Mutations in a nanobody designed against the bacterial toxin RelE

The target was the addiction module toxin RelE: MKLNEPRQVIPTTPYKKDLKSIKKQKKDLELLKEILNKLRVDEPLPQNNLDHNLKGSYHTCRECHITPDWLLIYEKIPGKLVLHRTGSHAKLFEKNRK

The starting binder, a nanobody numbered sequentially like the target, was: QVQLQESGGGLVQAGGSLRLSCAASGITISDGMLAWYRQTPGKQRERIAIILSRNSTNYVDSVKGRFTISRDDAKNTMYLQMNSLIPEDTAVYYCNLEDIRDGELEEFWGRGTQVTVSS

In silico complex, binder last:
């Protein structure tokens, strides 16, 4: 099998916790599914999803916007799509106070 | 409960054709990635055809031009049309559905159906 092999999806523990919060907020999970399906086959995301590389501790990761204030942080490694975080910018990037 | 059930396998002479069906219950196939796999004794299960998105399909070289994967969303069923069969196509054929449900990938398998191609 060549080209466009779908990546295995690897959710991290933080992603799973974030996802529970997203479900409680009653966000439209079909929007997330649309993005994940494209990422699995390396289809380019639409420009309005603002897909871009991250820096610092997330330098191997990318970020995209499911909606303007609903982000997905992910990482592509050979054959895999690792899901790191999902949620609002404030929640994902708030400083650890304790 | 999600179930996938294959049908349409059997014995066929080389050069013949078969159409495999995979009926799904408990899940809608329209939004999933749909695939057919096959396995011969002593070997790993091999993906031979996949529907990646709406009309995007891929095949392994050994079946390109002879096999066609398709789906009928109204019947919640996917198919594998197998033409110009050769003895090397003898295997157990499995249908597979992957779907992202509530933000996580889920994978479902059928029980398999035997296809035997005699020379």
């Amino acid at each position: 099998m060549k080209l466009n092999e779908p990546r295995q999806v690897i959710p991290t523990t933080p992603y799973k916790k974030d996802l529970k919060s997203i479900k409680k907020q009653k966000k439209d999970l079909e929007l997330l599914k649309e993005i994940l399906n494209k990422l699995r086959v390396d289809e380019p995301l639409p420009q309005n999803n603002l897909d871009h590389n991250l820096k610092g501790s997330y330098h191997t990761c990318r970020e995209c916007h499911i909606t303007p204030d609903w982000l997905l942080i992910y990482e592509k490694i050979p054959g895999k799509l690792v899901l790191h975080r999902t949620g609002s910018h404030a929640k994902l990037f708030e400083k650890n106070r304790k | 409960q999600v179930q996938l059930q294959e049908s349409g396998g059997g014995l066929v002479q080389a050069g013949g054709s078969l159409r495999l069906s995979c009926a799904a219950s408990g899940i809608t196939i329209s939004d999933g990635m749909l695939a057919w796999y096959r396995q011969t004794p002593g070997k790993q299960r091999e993906r031979i055809a996949i529907i990646l998105s709406r009309n995007s399909t891929n095949y392994v070289d050994s079946v390109k031009g002879r096999f066609t994967i398709s789906r009928d969303d109204a019947k919640n069923t996917m198919y594998l049309q197998m033409n110009s069969l050769i003895p090397e196509d003898t295997a157990v054929y499995y249908c597979n559905l992957e779907d992202i449900r509530d933000g996580e990938l889920e994978e479902f398998w059928g029980r398999g159906t035997q296809v035997t191609v005699s020379s």

All structures and binding effects described here come from computation rather than measurement.

The first candidate carried D31T, D99Q, D102L and L105S. Binder Asp31 had sat near the like-charged target Glu30, and Asp99 had formed a salt bridge with target Lys33. Asp102 had packed against target Lys23 and Leu29, and Leu105 against Val9 and Arg40. With these mutations introduced, predicted affinity fell sharply from that of the starting design. No reliable pose emerged, perhaps because a salt bridge and a nonpolar contact were removed together.

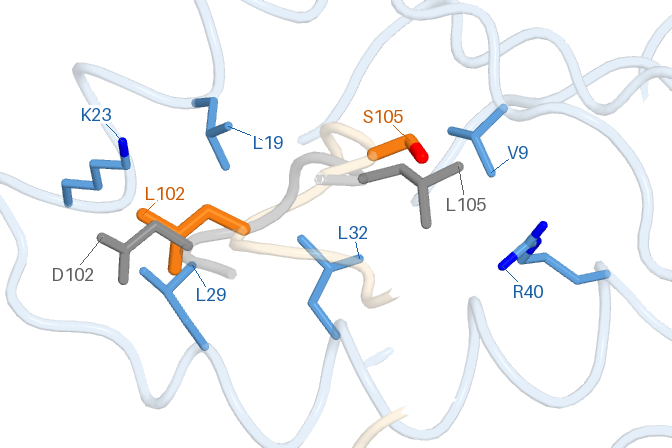
D102L and L105S overlaid on the starting pose near target Val9, Lys23, Leu29 and Arg40, with old side chains gray, new ones orange and target residues blue. The close-ups each come from a single predicted structure, whose polar contacts are dashed; the text counts only contacts that most of the models share.

E98Y and G103T altered two CDR3 residues: Glu98, which paired with target Arg40, and Gly103, whose backbone hydrogen-bonded to target Tyr15. The variant showed greatly reduced predicted binding and could not be placed with confidence. Tyrosine lacks the charge to pair with arginine, and threonine may not tolerate a backbone shape open to glycine.

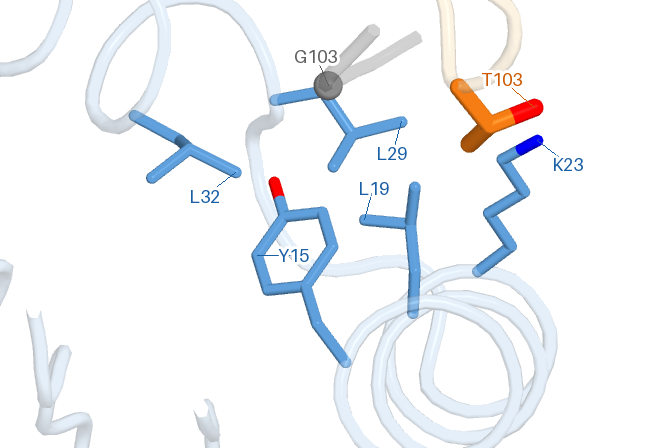
G103T overlaid on the starting pose near target Tyr15 and Leu19.

The next candidate combined E98I, D102E and G103I in CDR3 with L52N in CDR2, where Leu52 had rested on target Asn4, Pro6 and Val41. With these applied, modelled binding was much weakened. The pose was uncertain, although the Arg40 pairing and the glycine had again been removed together.

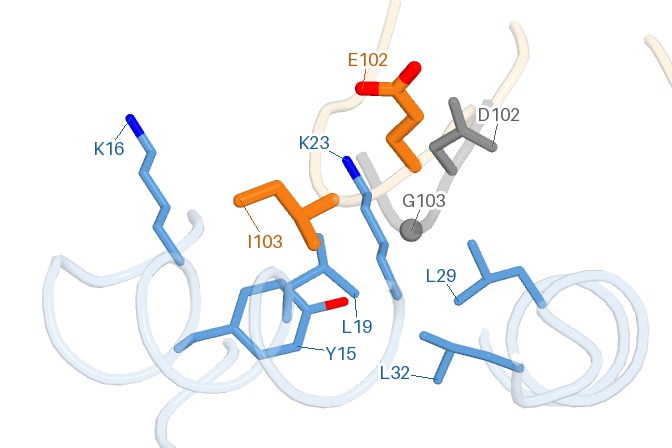
G103I and D102E overlaid on the starting pose near target Tyr15, Lys23 and Leu29.

Y59E changed a residue with no steady target contact, while L105S replaced the leucine lying against target Val9 and Arg40. The pair was expected to lower affinity substantially. Glu59 also made no steady contact, and Ser105 reached only Val9, suggesting that serine was too small to cover this patch.

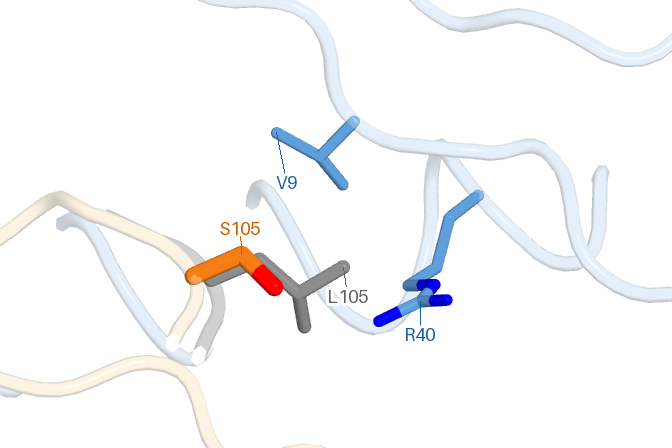
L105S beside target Val9 and Arg40.

D31E, Y59R, I100L and D102N followed. Ile100 had packed on target Lys33 and Leu36, Asp102 on Lys23 and Leu29, and Asp31 had lain near Glu30. This variant was predicted to bind far less tightly than the current lead, still the starting design. Glu31 gained backbone hydrogen bonds to target Lys33 and Asn37 but remained near Glu30, and Leu100 additionally reached Asn37. Arg59 stayed out of contact, while Asn102 traded its packing for a backbone hydrogen bond to Lys23. These contacts did not readily explain so large a drop.

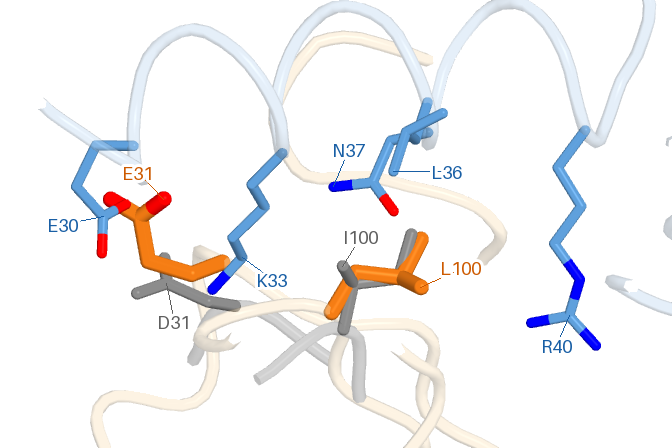
I100L and D31E near target Glu30, Lys33, Leu36 and Asn37.

D31N, L52N, N58E and E98R included changes to Asn58, which only grazed target Leu3 and Asn4, and to the residues facing target Pro6 (Leu52) and Arg40 (Glu98). With these introduced, computed affinity fell steeply, and no dependable pose was found. Placing arginine opposite Arg40 could have turned attraction into repulsion.

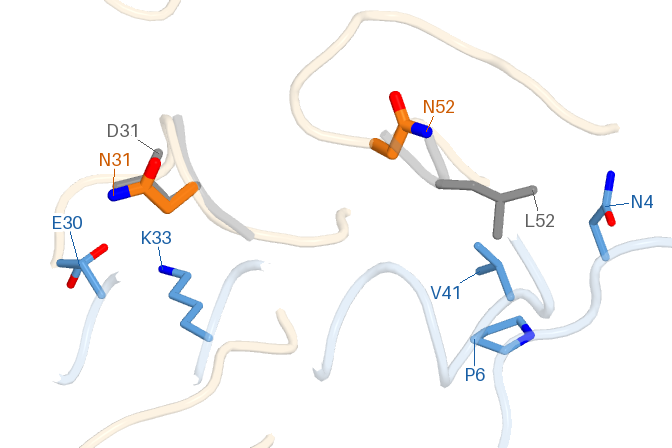
L52N and D31N overlaid on the starting pose near target Pro6, Glu30 and Val41.

D99F, I100G, G103K and E104D rewrote CDR3 residues that had contacted target Lys33, Leu36, Tyr15 and Leu19, respectively. The variant showed much poorer predicted binding, with no well-defined pose. It probably lost both charge pairing and nonpolar packing along the target helix bearing Lys33.

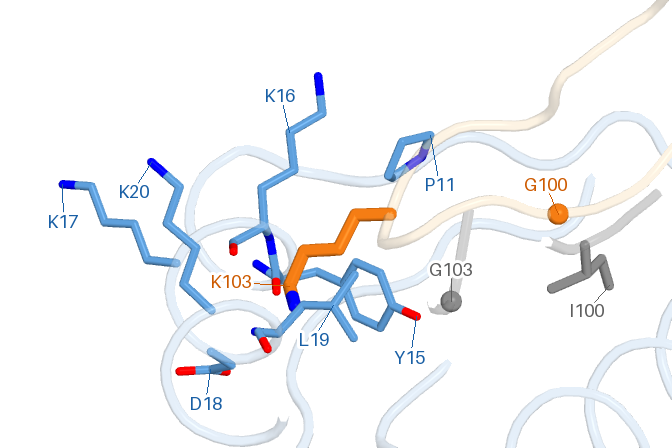
I100G and G103K overlaid on the starting pose, with target Pro11, Tyr15 and Leu19.

The next candidate carried S30R, D31G and M33F in CDR1 and S56R in CDR2. Neither serine had made steady contact, Asp31 had neighbored target Glu30, and Met33 had packed on target Pro6 and Arg40. With these applied, predicted binding was enhanced, and this became the current lead. Gly31 formed a backbone hydrogen bond to target Asn37, and Phe33 covered Pro6, Asn37, Arg40 and Val41. Arg56 packed on target Lys2 and hydrogen-bonded to the backbone of Leu3 and Val41, whereas Arg30 made no steady contact. Relief of charge repulsion and broader contact may both have contributed.

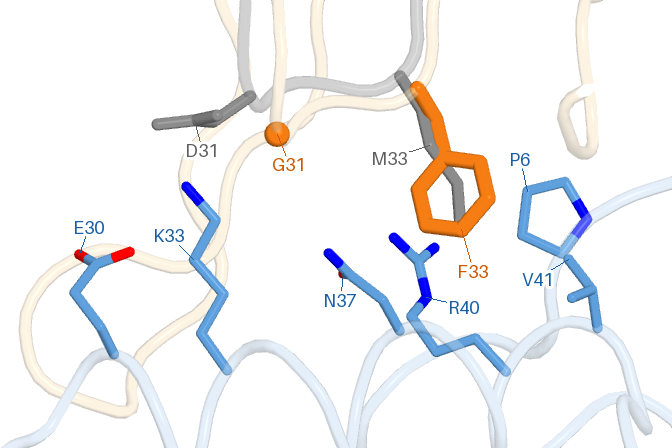
M33F and D31G near target Pro6, Glu30, Asn37, Arg40 and Val41.

G31N, F33V, L52K and R56S were made on this new lead, replacing its three new contact residues and Leu52, which now lay on target Asn4, Glu5 and Pro6. Together they were expected to lower affinity greatly. The binder could not be reliably positioned, plausibly because a smaller residue and a charged one were poor partners for target Pro6.

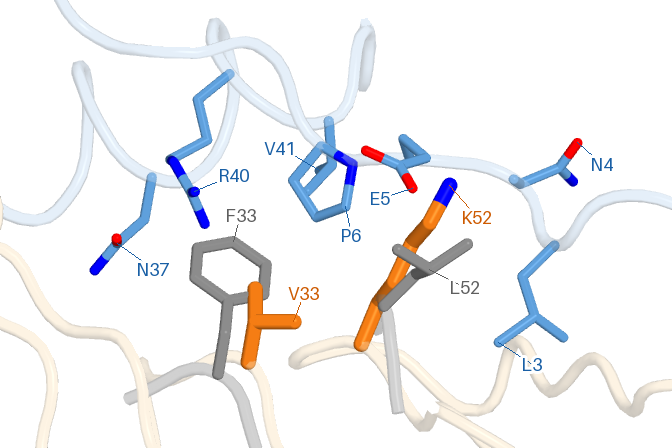
L52K and F33V near target Asn4, Pro6 and Val41.

F33M and R56S restored two starting residues, replacing the ring on target Pro6 and the arginine bonded to the target backbone. This variant was predicted to bind less tightly than the current lead. Met33 touched the same four residues as Phe33, but Ser56 made no steady contact and Leu52 lost its packing on target Glu5. The lost arginine contacts were a likely cause, although a closer fit by phenylalanine could not be excluded.

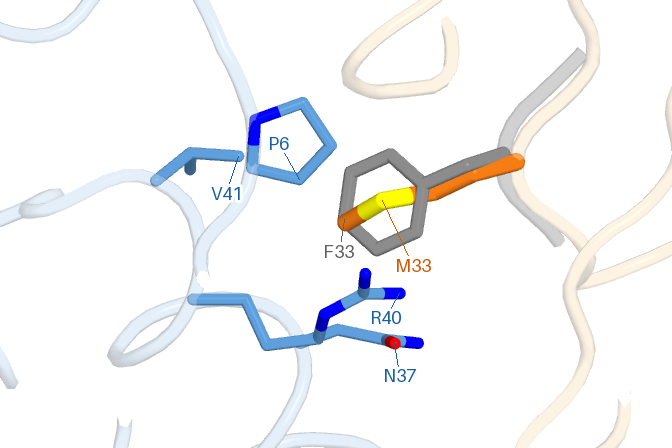
F33M against target Pro6, Asn37, Arg40 and Val41.

L52I, I100V, G103Y and E104G came next. The old residues had engaged target Pro6, Leu36, Tyr15 and Leu19, respectively, with Glu104 also paired to Lys23. With these introduced, modelled affinity fell markedly. Ile52 touched only target Asn4 and Val41, Val100 kept only Leu36, and Tyr103 and Gly104 scarcely met the target. Binder Asp102 took over the Lys23 salt bridge but left Leu29. Widespread loss of packing and of the Tyr15 hydrogen bond probably outweighed that pairing.

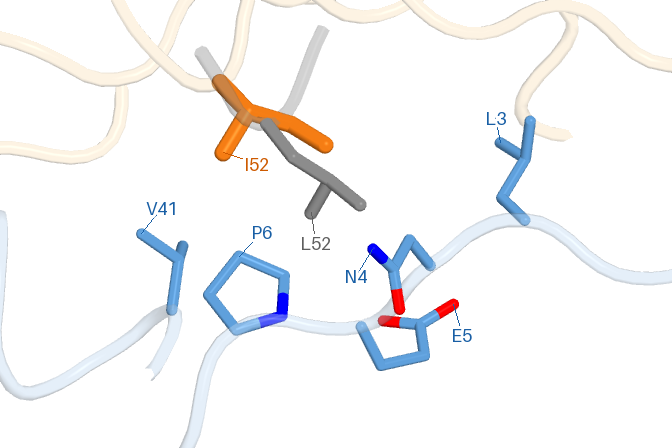
L52I near target Asn4, Pro6 and Val41.

I50S and L52Q replaced two CDR2 residues that both packed on target Pro6. The variant showed strongly reduced predicted binding. Ser50 made no steady contact and Gln52 touched only target Val41, while binder Arg56 and Asn58 lost hydrogen bonds to the backbone of target Val41 and Asn4. The proline ring appeared to need nonpolar neighbors, which may also have held the loop in place.

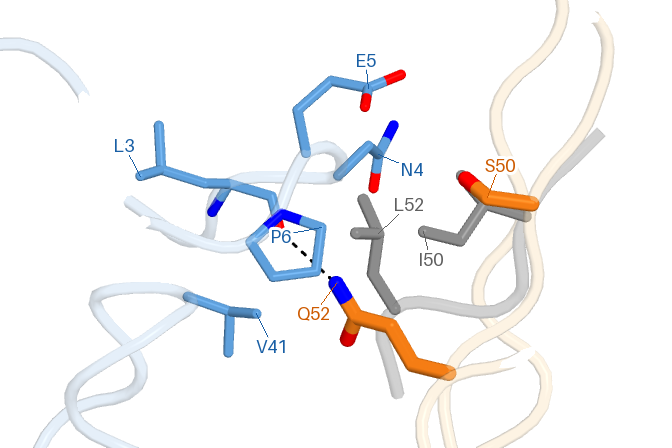
L52Q and I50S near target Asn4, Pro6 and Val41.

D102E and E104L changed Asp102, which in the lead packed on target Leu29, and Glu104, which packed on target Leu19 and paired with Lys23. With both applied, computed binding was enhanced, and the candidate became the current lead. Glu102 packed on both Lys23 and Leu29, and Leu104 on Pro11 and Leu19. Leucine likely suited that nonpolar patch well enough to offset the lost salt bridge, while the longer glutamate kept an acidic group near Lys23.

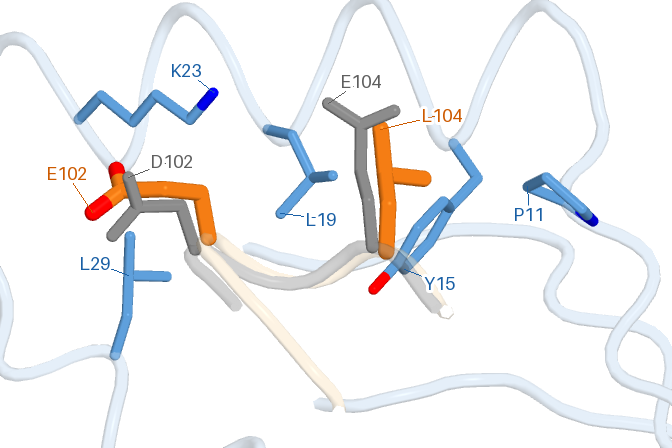
D102E and E104L near target Pro11, Leu19, Lys23 and Leu29.

F33Q and L52S, made on this lead, replaced two residues sharing target Pro6 and Val41. They were expected to lower affinity considerably. Gln33 retained only Pro6, and Ser52 just brushed Pro6 and Val41. A new salt bridge between binder Arg54 and target Glu43 apparently could not replace the nonpolar packing.

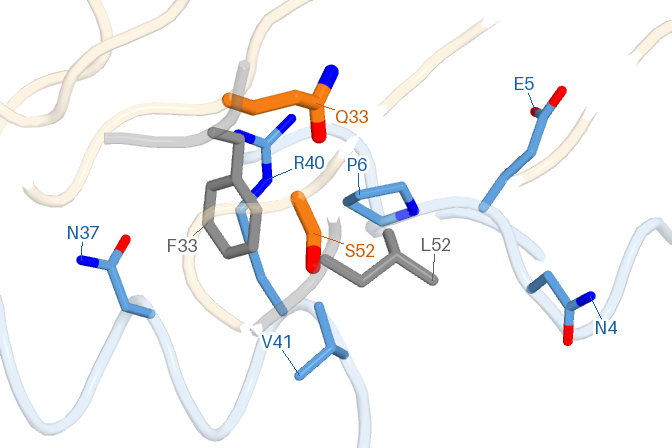
F33Q and L52S near target Pro6, Arg40 and Val41.

S53A altered a residue without steady contact, and L105F the leucine on target Val9 and Arg40. The variant was predicted to bind less tightly than the current lead. Ala53 stayed out of contact, Phe105 kept both partners, and binder Arg54 and Arg56 gained salt bridges to target Glu43. However, Leu52 lost target Asn4 and Glu5, and Arg56 its hydrogen bond to Val41. Either mutation might have slightly displaced CDR2.

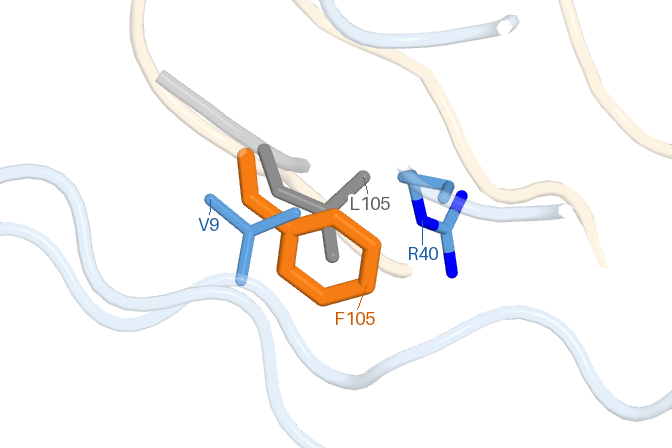
L105F against target Val9 and Arg40.

F33Y and E98Y put tyrosines in place of the ring on target Pro6 and the salt-bridge partner of target Arg40. With these introduced, predicted affinity fell sharply. The pose shifted: Tyr33 left Pro6 and hydrogen-bonded to target Glu30, while Tyr98 packed on Lys33, Asn37 and Arg40. Binder Arg47 lost its salt bridge to target Glu5, and Ile50 left Pro6. The new contacts seemingly could not make up for the original ones.

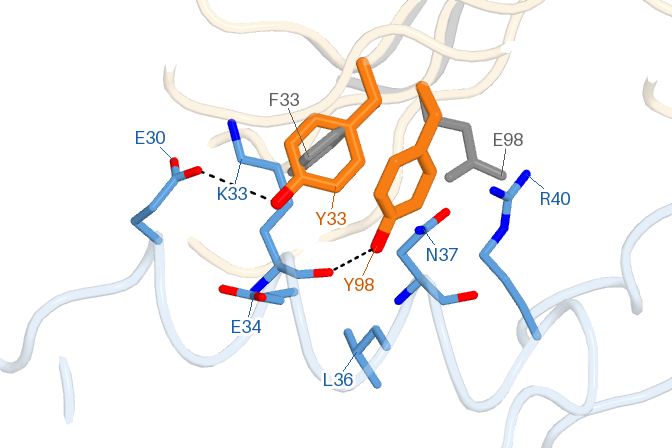
F33Y and E98Y near target Glu30, Lys33, Asn37 and Arg40, with the previous binder overlaid on the new pose.

F33Y was also combined with N58Y, Y59F and E102V. In the lead, Asn58 packed on target Leu3 and Asn4, Tyr59 skimmed Leu3, and Glu102 lay on Lys23 and Leu29. The variant showed far weaker predicted binding and no trustworthy pose. A hydroxyl at position 33 may have fitted poorly, but it was never tested alone.

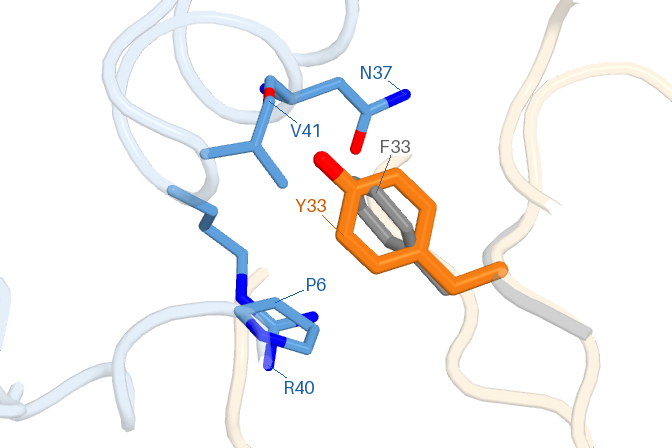
F33Y overlaid on the lead's pose near target Pro6, Asn37, Arg40 and Val41.

R56F, E98I, I100V and G103D replaced residues contacting target Val41, Arg40, Leu36 and Tyr15, respectively. With these applied, modelled binding was greatly reduced. The pose was unresolved, consistent with the removal of side chains that had supplied a hydrogen bond and a salt bridge.

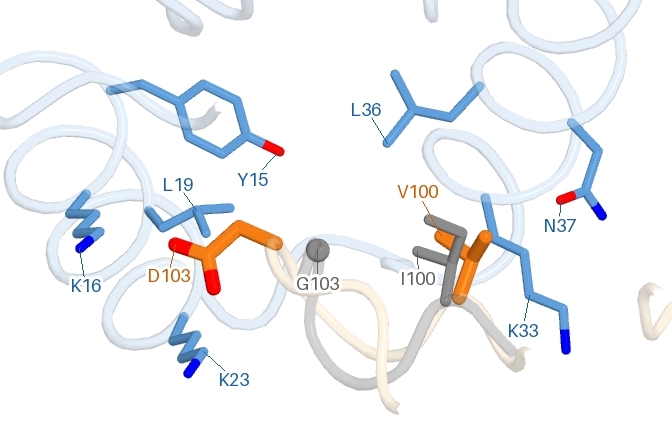
G103D and I100V overlaid on the lead's pose near target Tyr15, Lys33 and Leu36.

The best design overall carried S30R, D31G, M33F, S56R, D102E and E104L. It had a confidently modelled interface and was predicted to bind far better than the starting design. Its sequence was: QVQLQESGGGLVQAGGSLRLSCAASGITIRGGFLAWYRQTPGKQRERIAIILSRNRTNYVDSVKGRFTISRDDAKNTMYLQMNSLIPEDTAVYYCNLEDIREGLLEEFWGRGTQVTVSS

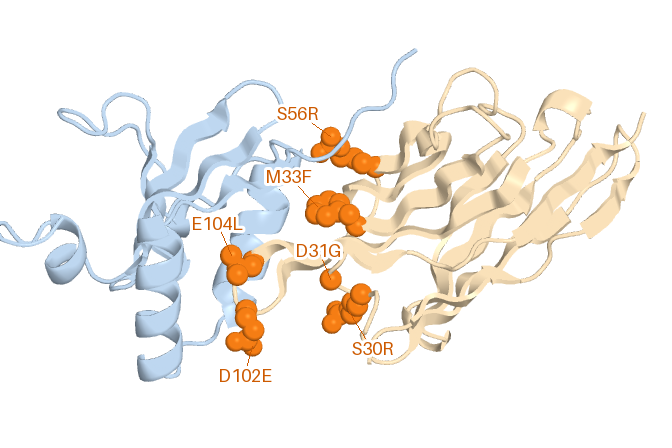
The final complex, with the target pale blue, the binder pale orange and mutated side chains as orange spheres.

Because mutations were always combined, the preference at any one position remained an inference. The predictions favored nonpolar cover around target Pro6 and Val41, supplied by binder Phe33, Ile50 and Leu52, with Arg56 reaching the target backbone and Gly31 replacing an acid near target Glu30. In CDR3 they favored aliphatic side chains: Ile100 on target Leu36, Leu104 on Pro11 and Leu19, and Leu105 on Val9 and Arg40. They also favored binder Glu98, Asp99 and Arg47 pairing with target Arg40, Lys33 and Glu5, respectively, along with Glu102 beside Lys23 and Leu29, and Gly103 against Tyr15. Changes to avoid, on these predictions, were smaller or polar residues at binder positions 33, 50, 52 and 105, loss of the acid at 98 or 99, and any side chain at 103.